# Redesigning a nanobody against a Hyphomicrobiales cupin domain-containing protein

Target, a cupin domain-containing protein from Hyphomicrobiales: MRTQEQPVKASERDEGIGARIKLLRAERGLSLNELARAAEISPGTLSQIERDRASPSMRTLTKVRQALGLGIGAFFGAEETEAEATPAFVRRSSDRAIRNLGSSRMVKELITPNGNTKLSIFALAIPPGGGTGEETYRYPGVKAGVVLDGEVTLEVSGVVARLQSGDGFCFDANEEHRLRNISGAPARVLWVTAPAGTGDPI

Starting nanobody, numbered sequentially rather than by an antibody scheme: QVQLQESGGGLVQAGGSLRLSCAASGSLYGIKIMGWYRQAPGKQREFVAISVGGDTDYAGSVKGRFTISRDNAKNTVYLQMNSLEPEDTAVYYCNVMNTMAMYWGQGTQVTVSA

Folding the sequences together gives this model.
Amino acid sequence: MRTQEQPVKASERDEGIGARIKLLRAERGLSLNELARAAEISPGTLSQIERDRASPSMRTLTKVRQALGLGIGAFFGAEETEAEATPAFVRRSSDRAIRNLGSSRMVKELITPNGNTKLSIFALAIPPGGGTGEETYRYPGVKAGVVLDGEVTLEVSGVVARLQSGDGFCFDANEEHRLRNISGAPARVLWVTAPAGTGDPI
Amino acid sequence: QVQLQESGGGLVQAGGSLRLSCAASGSLYGIKIMGWYRQAPGKQREFVAISVGGDTDYAGSVKGRFTISRDNAKNTVYLQMNSLEPEDTAVYYCNVMNTMAMYWGQGTQVTVSA
């Protein structure tokens, strides 16, 4: 057995835009003629588009999208649309979170798109006892953030600060540091990293 | 929005068992952390148990006596409490979160008589 191949989205990616339009029309209870009228195109043109027999112009797609009351993403399916219509500087919230368990007991999700940016934003969910780990560490660059919910403890070069919801922080991450939730309640933190050597971190 | 409803609390004698349920309406995208917390009169709310994906963890005072489980199809998390002691008397709260949002239930009273 091969390790976890997910065939899942290939069939959805191969789905034509016309089939997607037909599905969305049917969900709204619209006939072919009703949508064609609302989009100011002929029923024959819409029929050819829905059967993937014609490649509609962007103007035609815009008319159909507006008649359906939808953003452009609805026509292409989430994966196709996000891959093709989502600009490289955008990351949709529907992406899967990066999980980090074991001694850390923390879930860390990359909010910003990229693996090679000057700056990354993470969202952290930190149950009691969770955090970056028992050991301090270094990550050359600057780290900053804000506590969204609950309370956390940030240690930088042996200086310990208790941070509550709304508190912000910024420090030289080449200093030894760690983040912990030593409270009895869950916490959430927005955590920003600007690695050293990027030149212009923002 | 997620709304949480706890049930299954009540009065039980020491050594007894109870099973708490927390049903969530709606769903959160991504990895959910589902957990139980408790607050005794005059004390701070404290951690009891969590479930993250397939992993679980417990406060030391309940480890081996309490078991957290979840039914993803029903969007429900459970706390099986065995060998209850008077010190377990508290209001028990359900919490569900991911990195983007956090929700609390209203709580259910558990009272363990000597």

All structures and binding outcomes here are computational predictions, and none has been measured.

Round 1. Leucine in place of Val52 in CDR2, together with glycine in place of Asn95 in CDR3, is predicted to weaken binding greatly. Val52 only grazes the target's Val107, whereas leucine rests against its Arg105 and Met106. Glycine gives up a light touch on target Pro186, the nanobody shifts, and its Met97 leaves target Pro127. This round alone cannot apportion the damage. The starting design remains the incumbent.

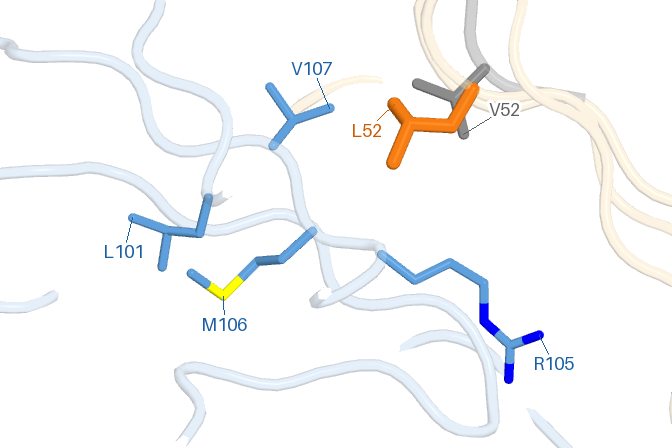
Leucine in place of Val52 near target Arg105, Met106 and Val107, with the old side chain gray, the new one orange and target residues blue. Throughout, dashed lines are the polar contacts of just the one model drawn; the text counts only contacts that most of the models share.

Round 2. Phenylalanine in place of Met97, in CDR3, is expected to hurt. The ring keeps methionine's contacts with target Ala125, Pro127 and Pro186 and adds Ile126. An aromatic group seems a reasonable partner for this nonpolar patch, so the contacts do not explain the loss. Methionine stays.

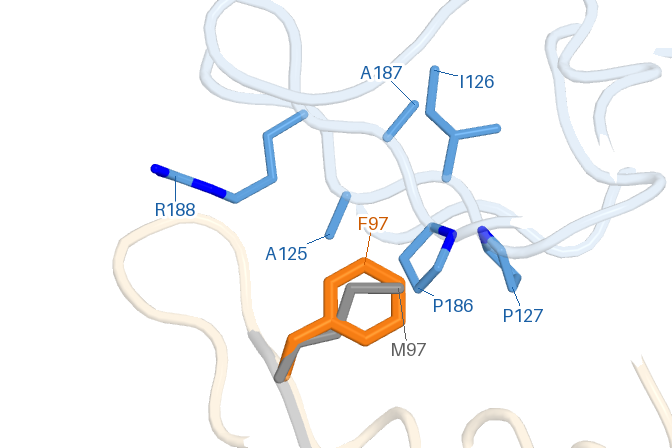
Phenylalanine in place of Met97 by target Ala125, Ile126, Pro127 and Pro186, with the old binder laid onto the new pose.

Round 3. On its own, glycine in place of Asn95 is predicted to weaken binding sharply. As in round 1, the touch on target Pro186 disappears, the nanobody moves and its Met97 loses target Pro127, so this mutation could account for that earlier result. Such a faint contact is probably not the whole story: asparagine may support the base of CDR3, which glycine would loosen. Asn95 is retained.

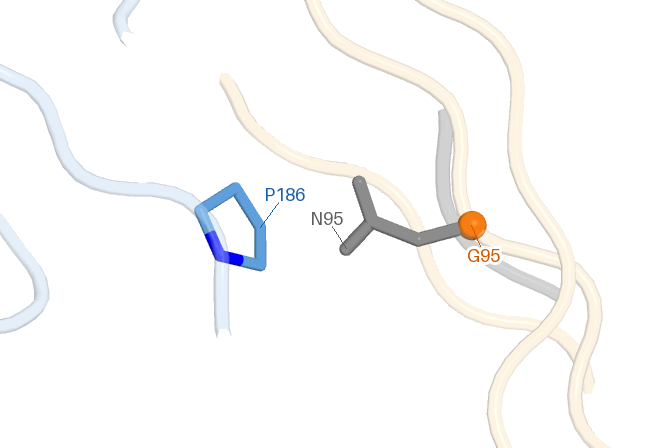
Glycine in place of Asn95, with target Pro186.

Round 4. With phenylalanine in place of Thr99, in CDR3, predicted binding weakens. Threonine nestles against target Val107, Glu109, Ala123 and Leu124 and hydrogen-bonds to Glu109. Phenylalanine keeps a backbone hydrogen bond to target Arg188, but has no hydroxyl for Glu109 and lies against Ile111, Ala123 and Leu190 instead. The nanobody shifts, and its Met100 loses its own backbone bond to Arg188. The site seems to suit something smaller and polar, and the incumbent stands.

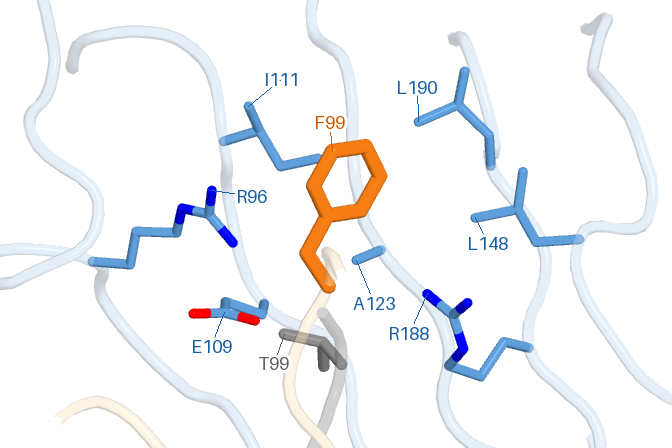
Phenylalanine in place of Thr99 among target Glu109, Ile111, Ala123, Arg188 and Leu190.

Round 5. Arginine in place of Met100, also in CDR3, is predicted to strengthen binding. Methionine offers only its backbone bond to target Arg188. In an adjusted pose, arginine forms a salt bridge with target Glu109 and a hydrogen bond to the backbone of target Ser93. These gains plausibly outweigh repulsion from the target's nearby Arg96. This design becomes the incumbent.

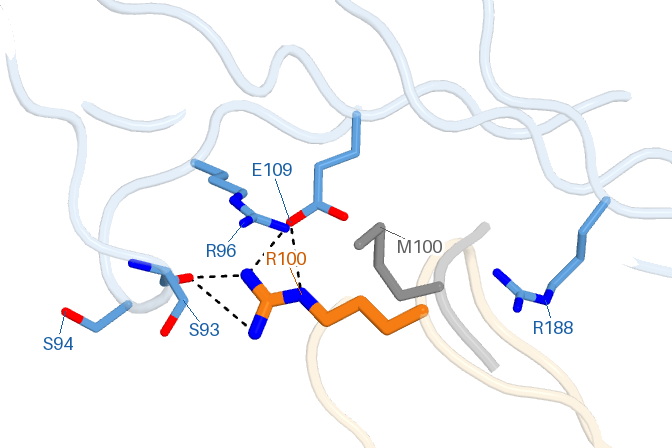
Arginine in place of Met100 near target Ser93, Arg96 and Glu109, with the old binder laid onto the new pose.

Round 6. Two CDR1 mutations, phenylalanine in place of Tyr29 and leucine in place of Ile33, are expected to hurt. In the incumbent, Tyr29 hydrogen-bonds to the backbone of target Ser94 and Arg96 and leans on Ile98; phenylalanine makes no lasting contact. Leucine keeps Ile33's partners, target Val107, Ala125 and Pro127, but the nanobody moves and its Ile31 leaves target Arg99 and Val107. Either mutation could be responsible, and neither is kept.

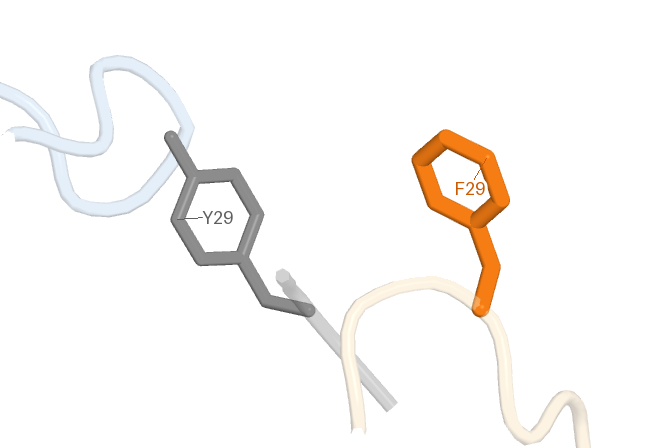
Phenylalanine in place of Tyr29, with the old binder laid onto the new pose and no target residue close enough to draw.

Round 7. Glycine in place of Tyr29, with serine in place of Gly54 in CDR2, is expected to help. Neither new residue holds a steady contact, so tyrosine's hydrogen bonds appear dispensable. As the nanobody resettles, its Asn95 meets target Pro186 and its Met97 meets target Arg188, while its Ile31 and Asp57 stop resting on target Arg99 and Arg105, respectively. The benefit may be indirect and cannot be assigned to one mutation. Both carry forward.

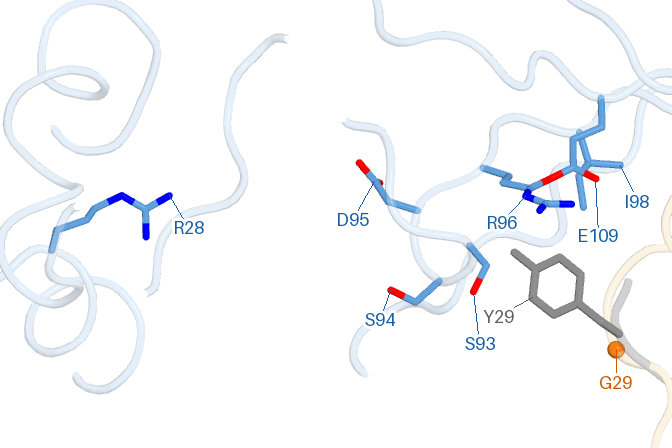
Glycine in place of Tyr29 near target Ser94, Arg96 and Ile98.

Round 8. Serine in place of Ile31 in CDR1 and arginine in place of Asn95 are together predicted to weaken binding severely. No reliable pose emerges, so new contacts cannot be read. Serine would remove much of the nonpolar surface that Ile31 sets against target Ile98, Asn100 and Val107, while arginine would put bulk and charge beside target Pro186. Both are dropped.

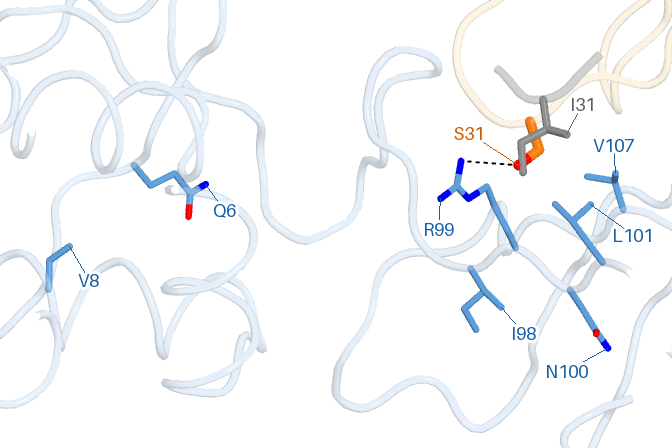
Serine in place of Ile31, with target Ile98, Asn100 and Val107.

Round 9. A large loss in predicted binding follows from isoleucine in place of Thr99. Isoleucine branches as threonine does, but is larger and cannot hydrogen-bond to target Glu109. It trades target Val107 and Lys108 for Ile111, and the displaced nanobody's Ile31 loses target Ile98 and Val107. A poor fit here seems to disturb CDR1 as well. Threonine stays.

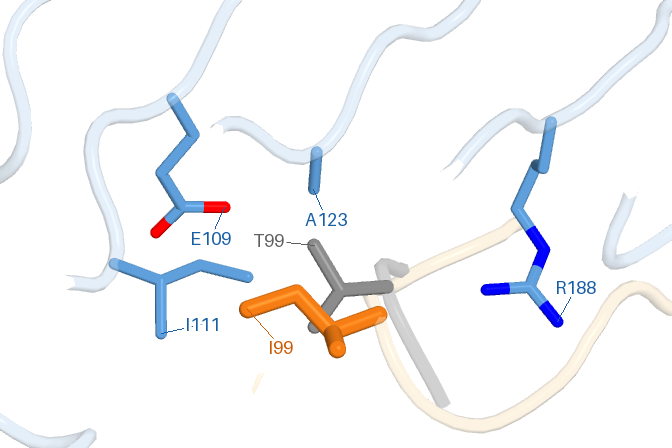
Isoleucine in place of Thr99 near target Glu109, Ile111 and Ala123, with the old binder laid onto the new pose.

Round 10. Serine in place of Thr99, paired with asparagine in place of Arg100, is expected to hurt considerably. Serine hydrogen-bonds to target Glu109 and Arg96 but loses Val107, Lys108 and Ala123, suggesting that threonine's methyl group matters too. Asparagine keeps the backbone bond to target Arg188 and removes a positive charge near Arg96. Arg100's salt bridge is absent from this incumbent's model, so its loss is no ready explanation. The two effects cannot be separated, and the incumbent holds.

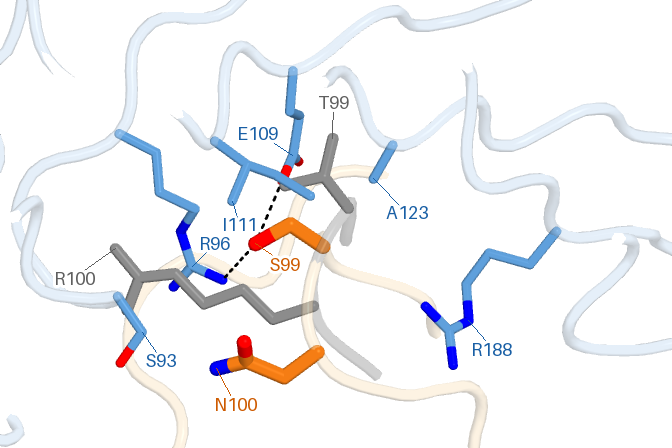
Serine in place of Thr99 and asparagine in place of Arg100 near target Arg96, Glu109 and Arg188, with the old binder laid onto the new pose.

Round 11. Asparagine in place of Lys32 in CDR1, combined with phenylalanine in place of Met97, is predicted to strengthen binding. Neither residue at position 32 steadily touches the target. Phenylalanine keeps target Ala125 and Pro186, gives up Arg188 and gains Ile126 and Pro127. These are the same contacts it makes in round 2, where it is expected to hurt, so the difference may lie with Asn32 or with the mutations adopted since. The pair joins the incumbent.

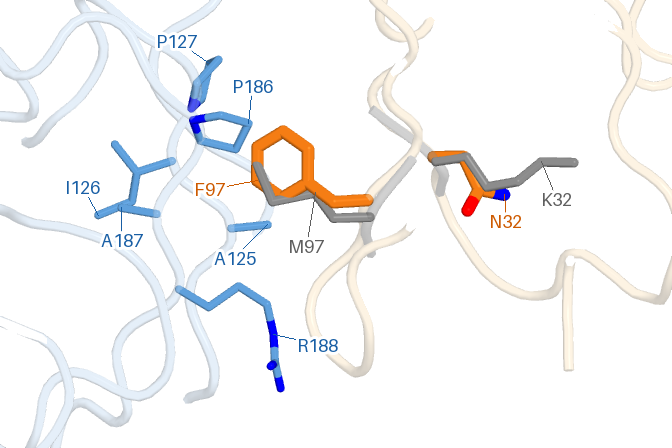
Phenylalanine in place of Met97 and asparagine in place of Lys32, with target Ala125, Ile126, Pro127 and Pro186.

Round 12. Predicted binding weakens with histidine in place of Asp57 in CDR2 and valine in place of Thr99. Aspartate just brushes target Ser104, while histidine lies against Arg105. Valine, nearly threonine's shape, preserves most of its packing but loses the hydrogen bond to target Glu109, and the binder's Arg100 loses its backbone bond to target Arg188. This fits a role for the hydroxyl, though histidine may contribute. Neither is adopted.

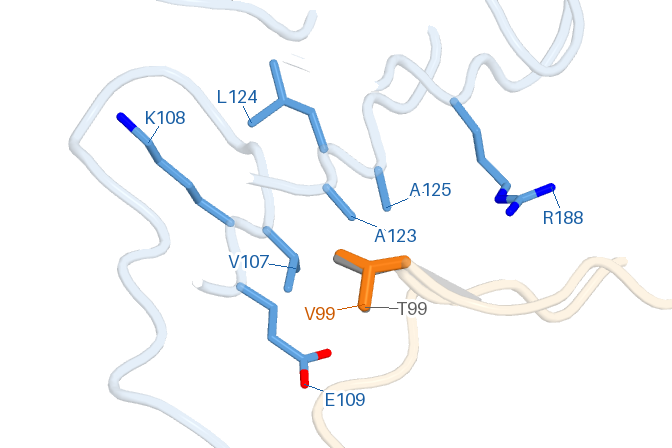
Valine in place of Thr99 among target Val107, Glu109, Ala123 and Arg188.

Round 13. Tryptophan in place of Arg100 is expected to hurt. In the current incumbent, arginine again makes its salt bridge to target Glu109 and its hydrogen bond to target Ser93. Tryptophan loses both, although it hydrogen-bonds to Glu109, keeps the backbone bond to Arg188 and lies against Arg96 and Ile111. A neutral ring apparently cannot match arginine's charge and reach, so Arg100 remains.

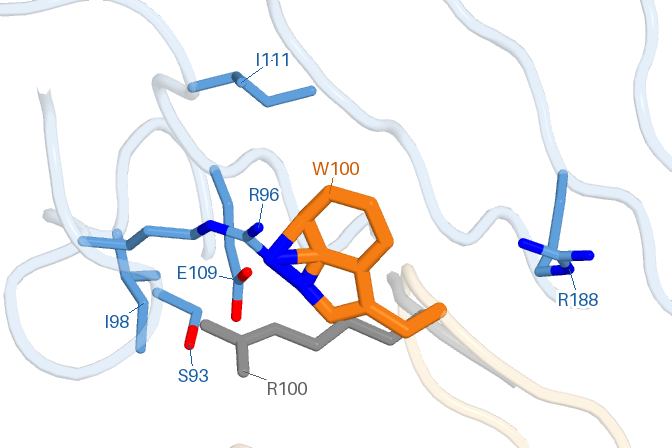
Tryptophan in place of Arg100 among target Ser93, Arg96, Glu109 and Ile111.

Round 14. Leucine in place of Ile33 and leucine in place of Asn95 are predicted to weaken binding drastically, leaving no trustworthy pose. In the incumbent, Ile33 covers target Val107, Ala125 and Pro127, and Asn95 skims Pro186. Leucine at 33 still permits a pose in round 6, which casts suspicion on position 95 without settling the matter. The incumbent is unchanged.

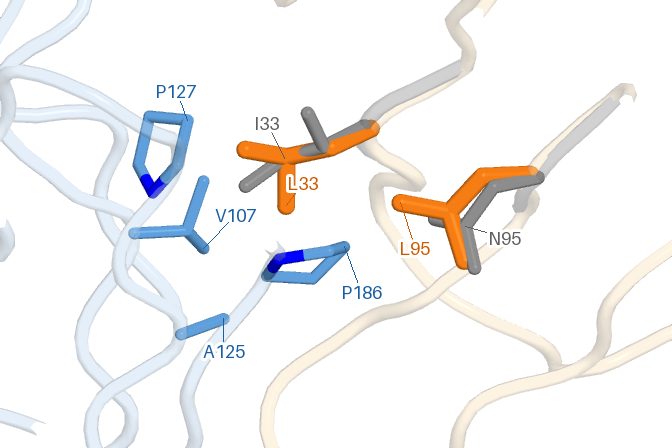
Leucine in place of both Ile33 and Asn95 near target Val107, Ala125, Pro127 and Pro186, with the variant laid onto the earlier design's pose.

Round 15. Lysine in place of Ile33, with aspartate in place of Ala101 in CDR3, is expected to hurt badly. Again the nanobody cannot be placed with confidence. Lysine would bring a charge onto the nonpolar patch of target Val107, Ala125 and Pro127, probably at a high cost in lost hydration. Ala101 only grazes target Arg188, and aspartate's own effect is unknown. Both are discarded.

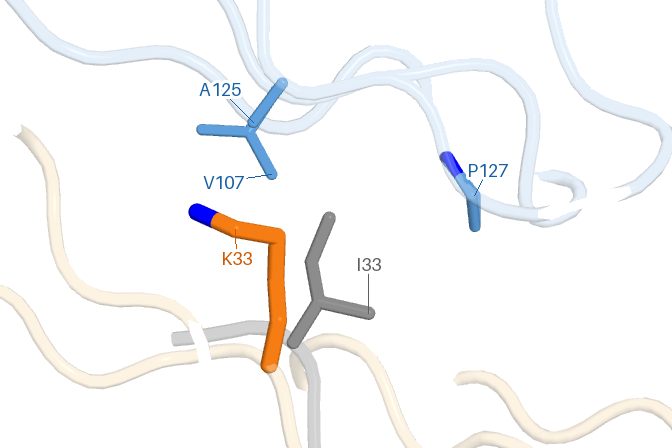
Lysine in place of Ile33 by target Val107, Ala125 and Pro127, with the variant laid onto the earlier design's pose.

Round 16. Tyrosine in place of Asn32 and leucine in place of Arg100 bring a steep fall in predicted binding. Position 32 still makes no steady contact. Leucine forfeits arginine's salt bridge and hydrogen bonds, and the binder's Ile31 slips from target Asn100 and Val107. A salt bridge gained between binder Asp57 and target Arg105 does not compensate. Losing arginine is the likelier cause, though tyrosine may share the blame. The incumbent stands.

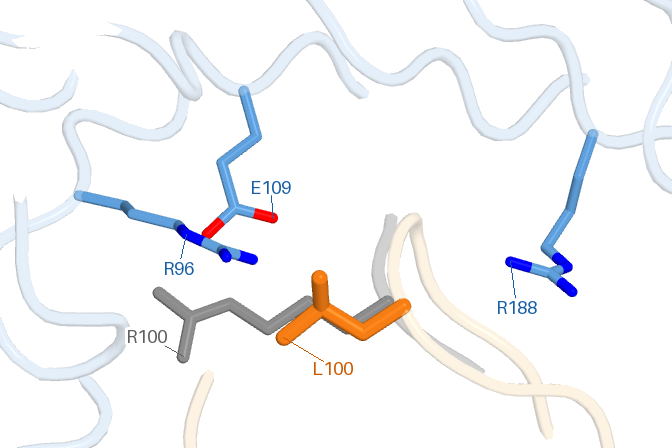
Leucine in place of Arg100 near target Arg96, Glu109 and Arg188, with the old binder laid onto the new pose.

Round 17. Leucine in place of Ile50, in CDR2, leaves predicted binding essentially unchanged. Both side chains rest on target Pro127, suggesting that this contact tolerates either branching pattern. Isoleucine is kept.

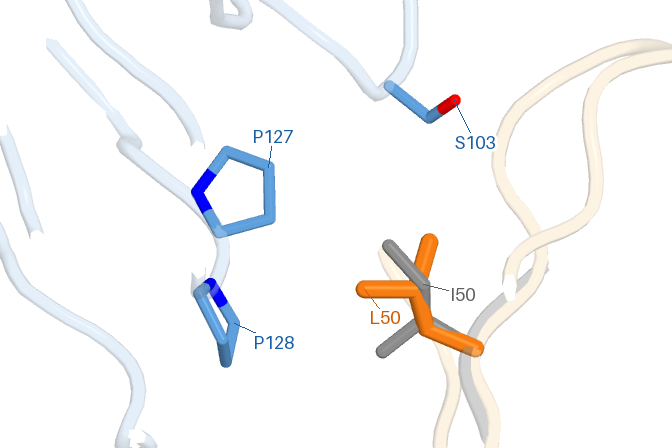
Leucine in place of Ile50 near target Ser103, Pro127 and Pro128, with the old binder laid onto the new pose.

The best design is the incumbent from round 11, carrying Gly29, Asn32, Ser54, Phe97 and Arg100. It has a confidently modelled interface and is predicted to bind far more strongly than the start.

Final nanobody: QVQLQESGGGLVQAGGSLRLSCAASGSLGGINIMGWYRQAPGKQREFVAISVGSDTDYAGSVKGRFTISRDNAKNTVYLQMNSLEPEDTAVYYCNVFNTRAMYWGQGTQVTVSA

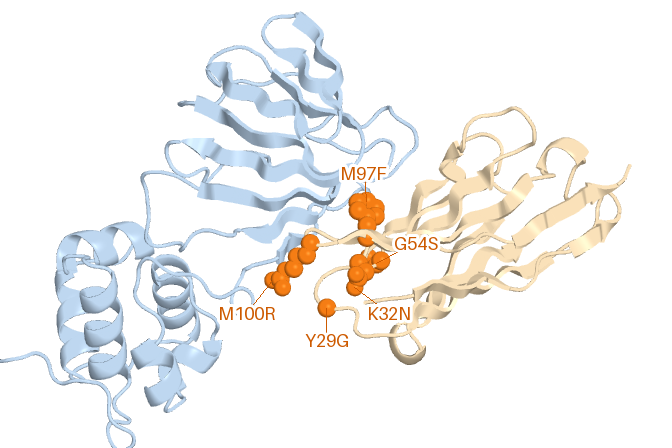
The final complex, with the target pale blue, the binder pale orange and side chains that differ from the start as orange spheres.

Against this target, the predictions favor a polar anchor in CDR3 beside broad nonpolar packing. At binder position 99 they favor threonine, small enough to fit by target Val107 and Ala123 while hydrogen-bonding to Glu109. At position 100 they favor arginine, which can reach target Glu109 and Ser93. Both residues also bond through their backbones to target Arg188.

The packing comes from binder Ile31 on target Ile98 and Val107, Ile33 on Val107, Ala125 and Pro127, and Phe97 across Ala125, Ile126, Pro127 and Pro186. Phenylalanine is favored there only alongside the other adopted mutations. Binder position 50 accepts isoleucine or leucine, while Tyr37, Phe47, Met102 and Trp104, never varied, cover the surface around target Pro128 and Pro186.

The predictions argue against bulky or purely nonpolar residues at binder position 99, neutral ones at 100, and replacing Asn95 despite its faint contact. On weaker evidence from paired mutations, they also discourage a small polar residue at 31 or a charge at 33.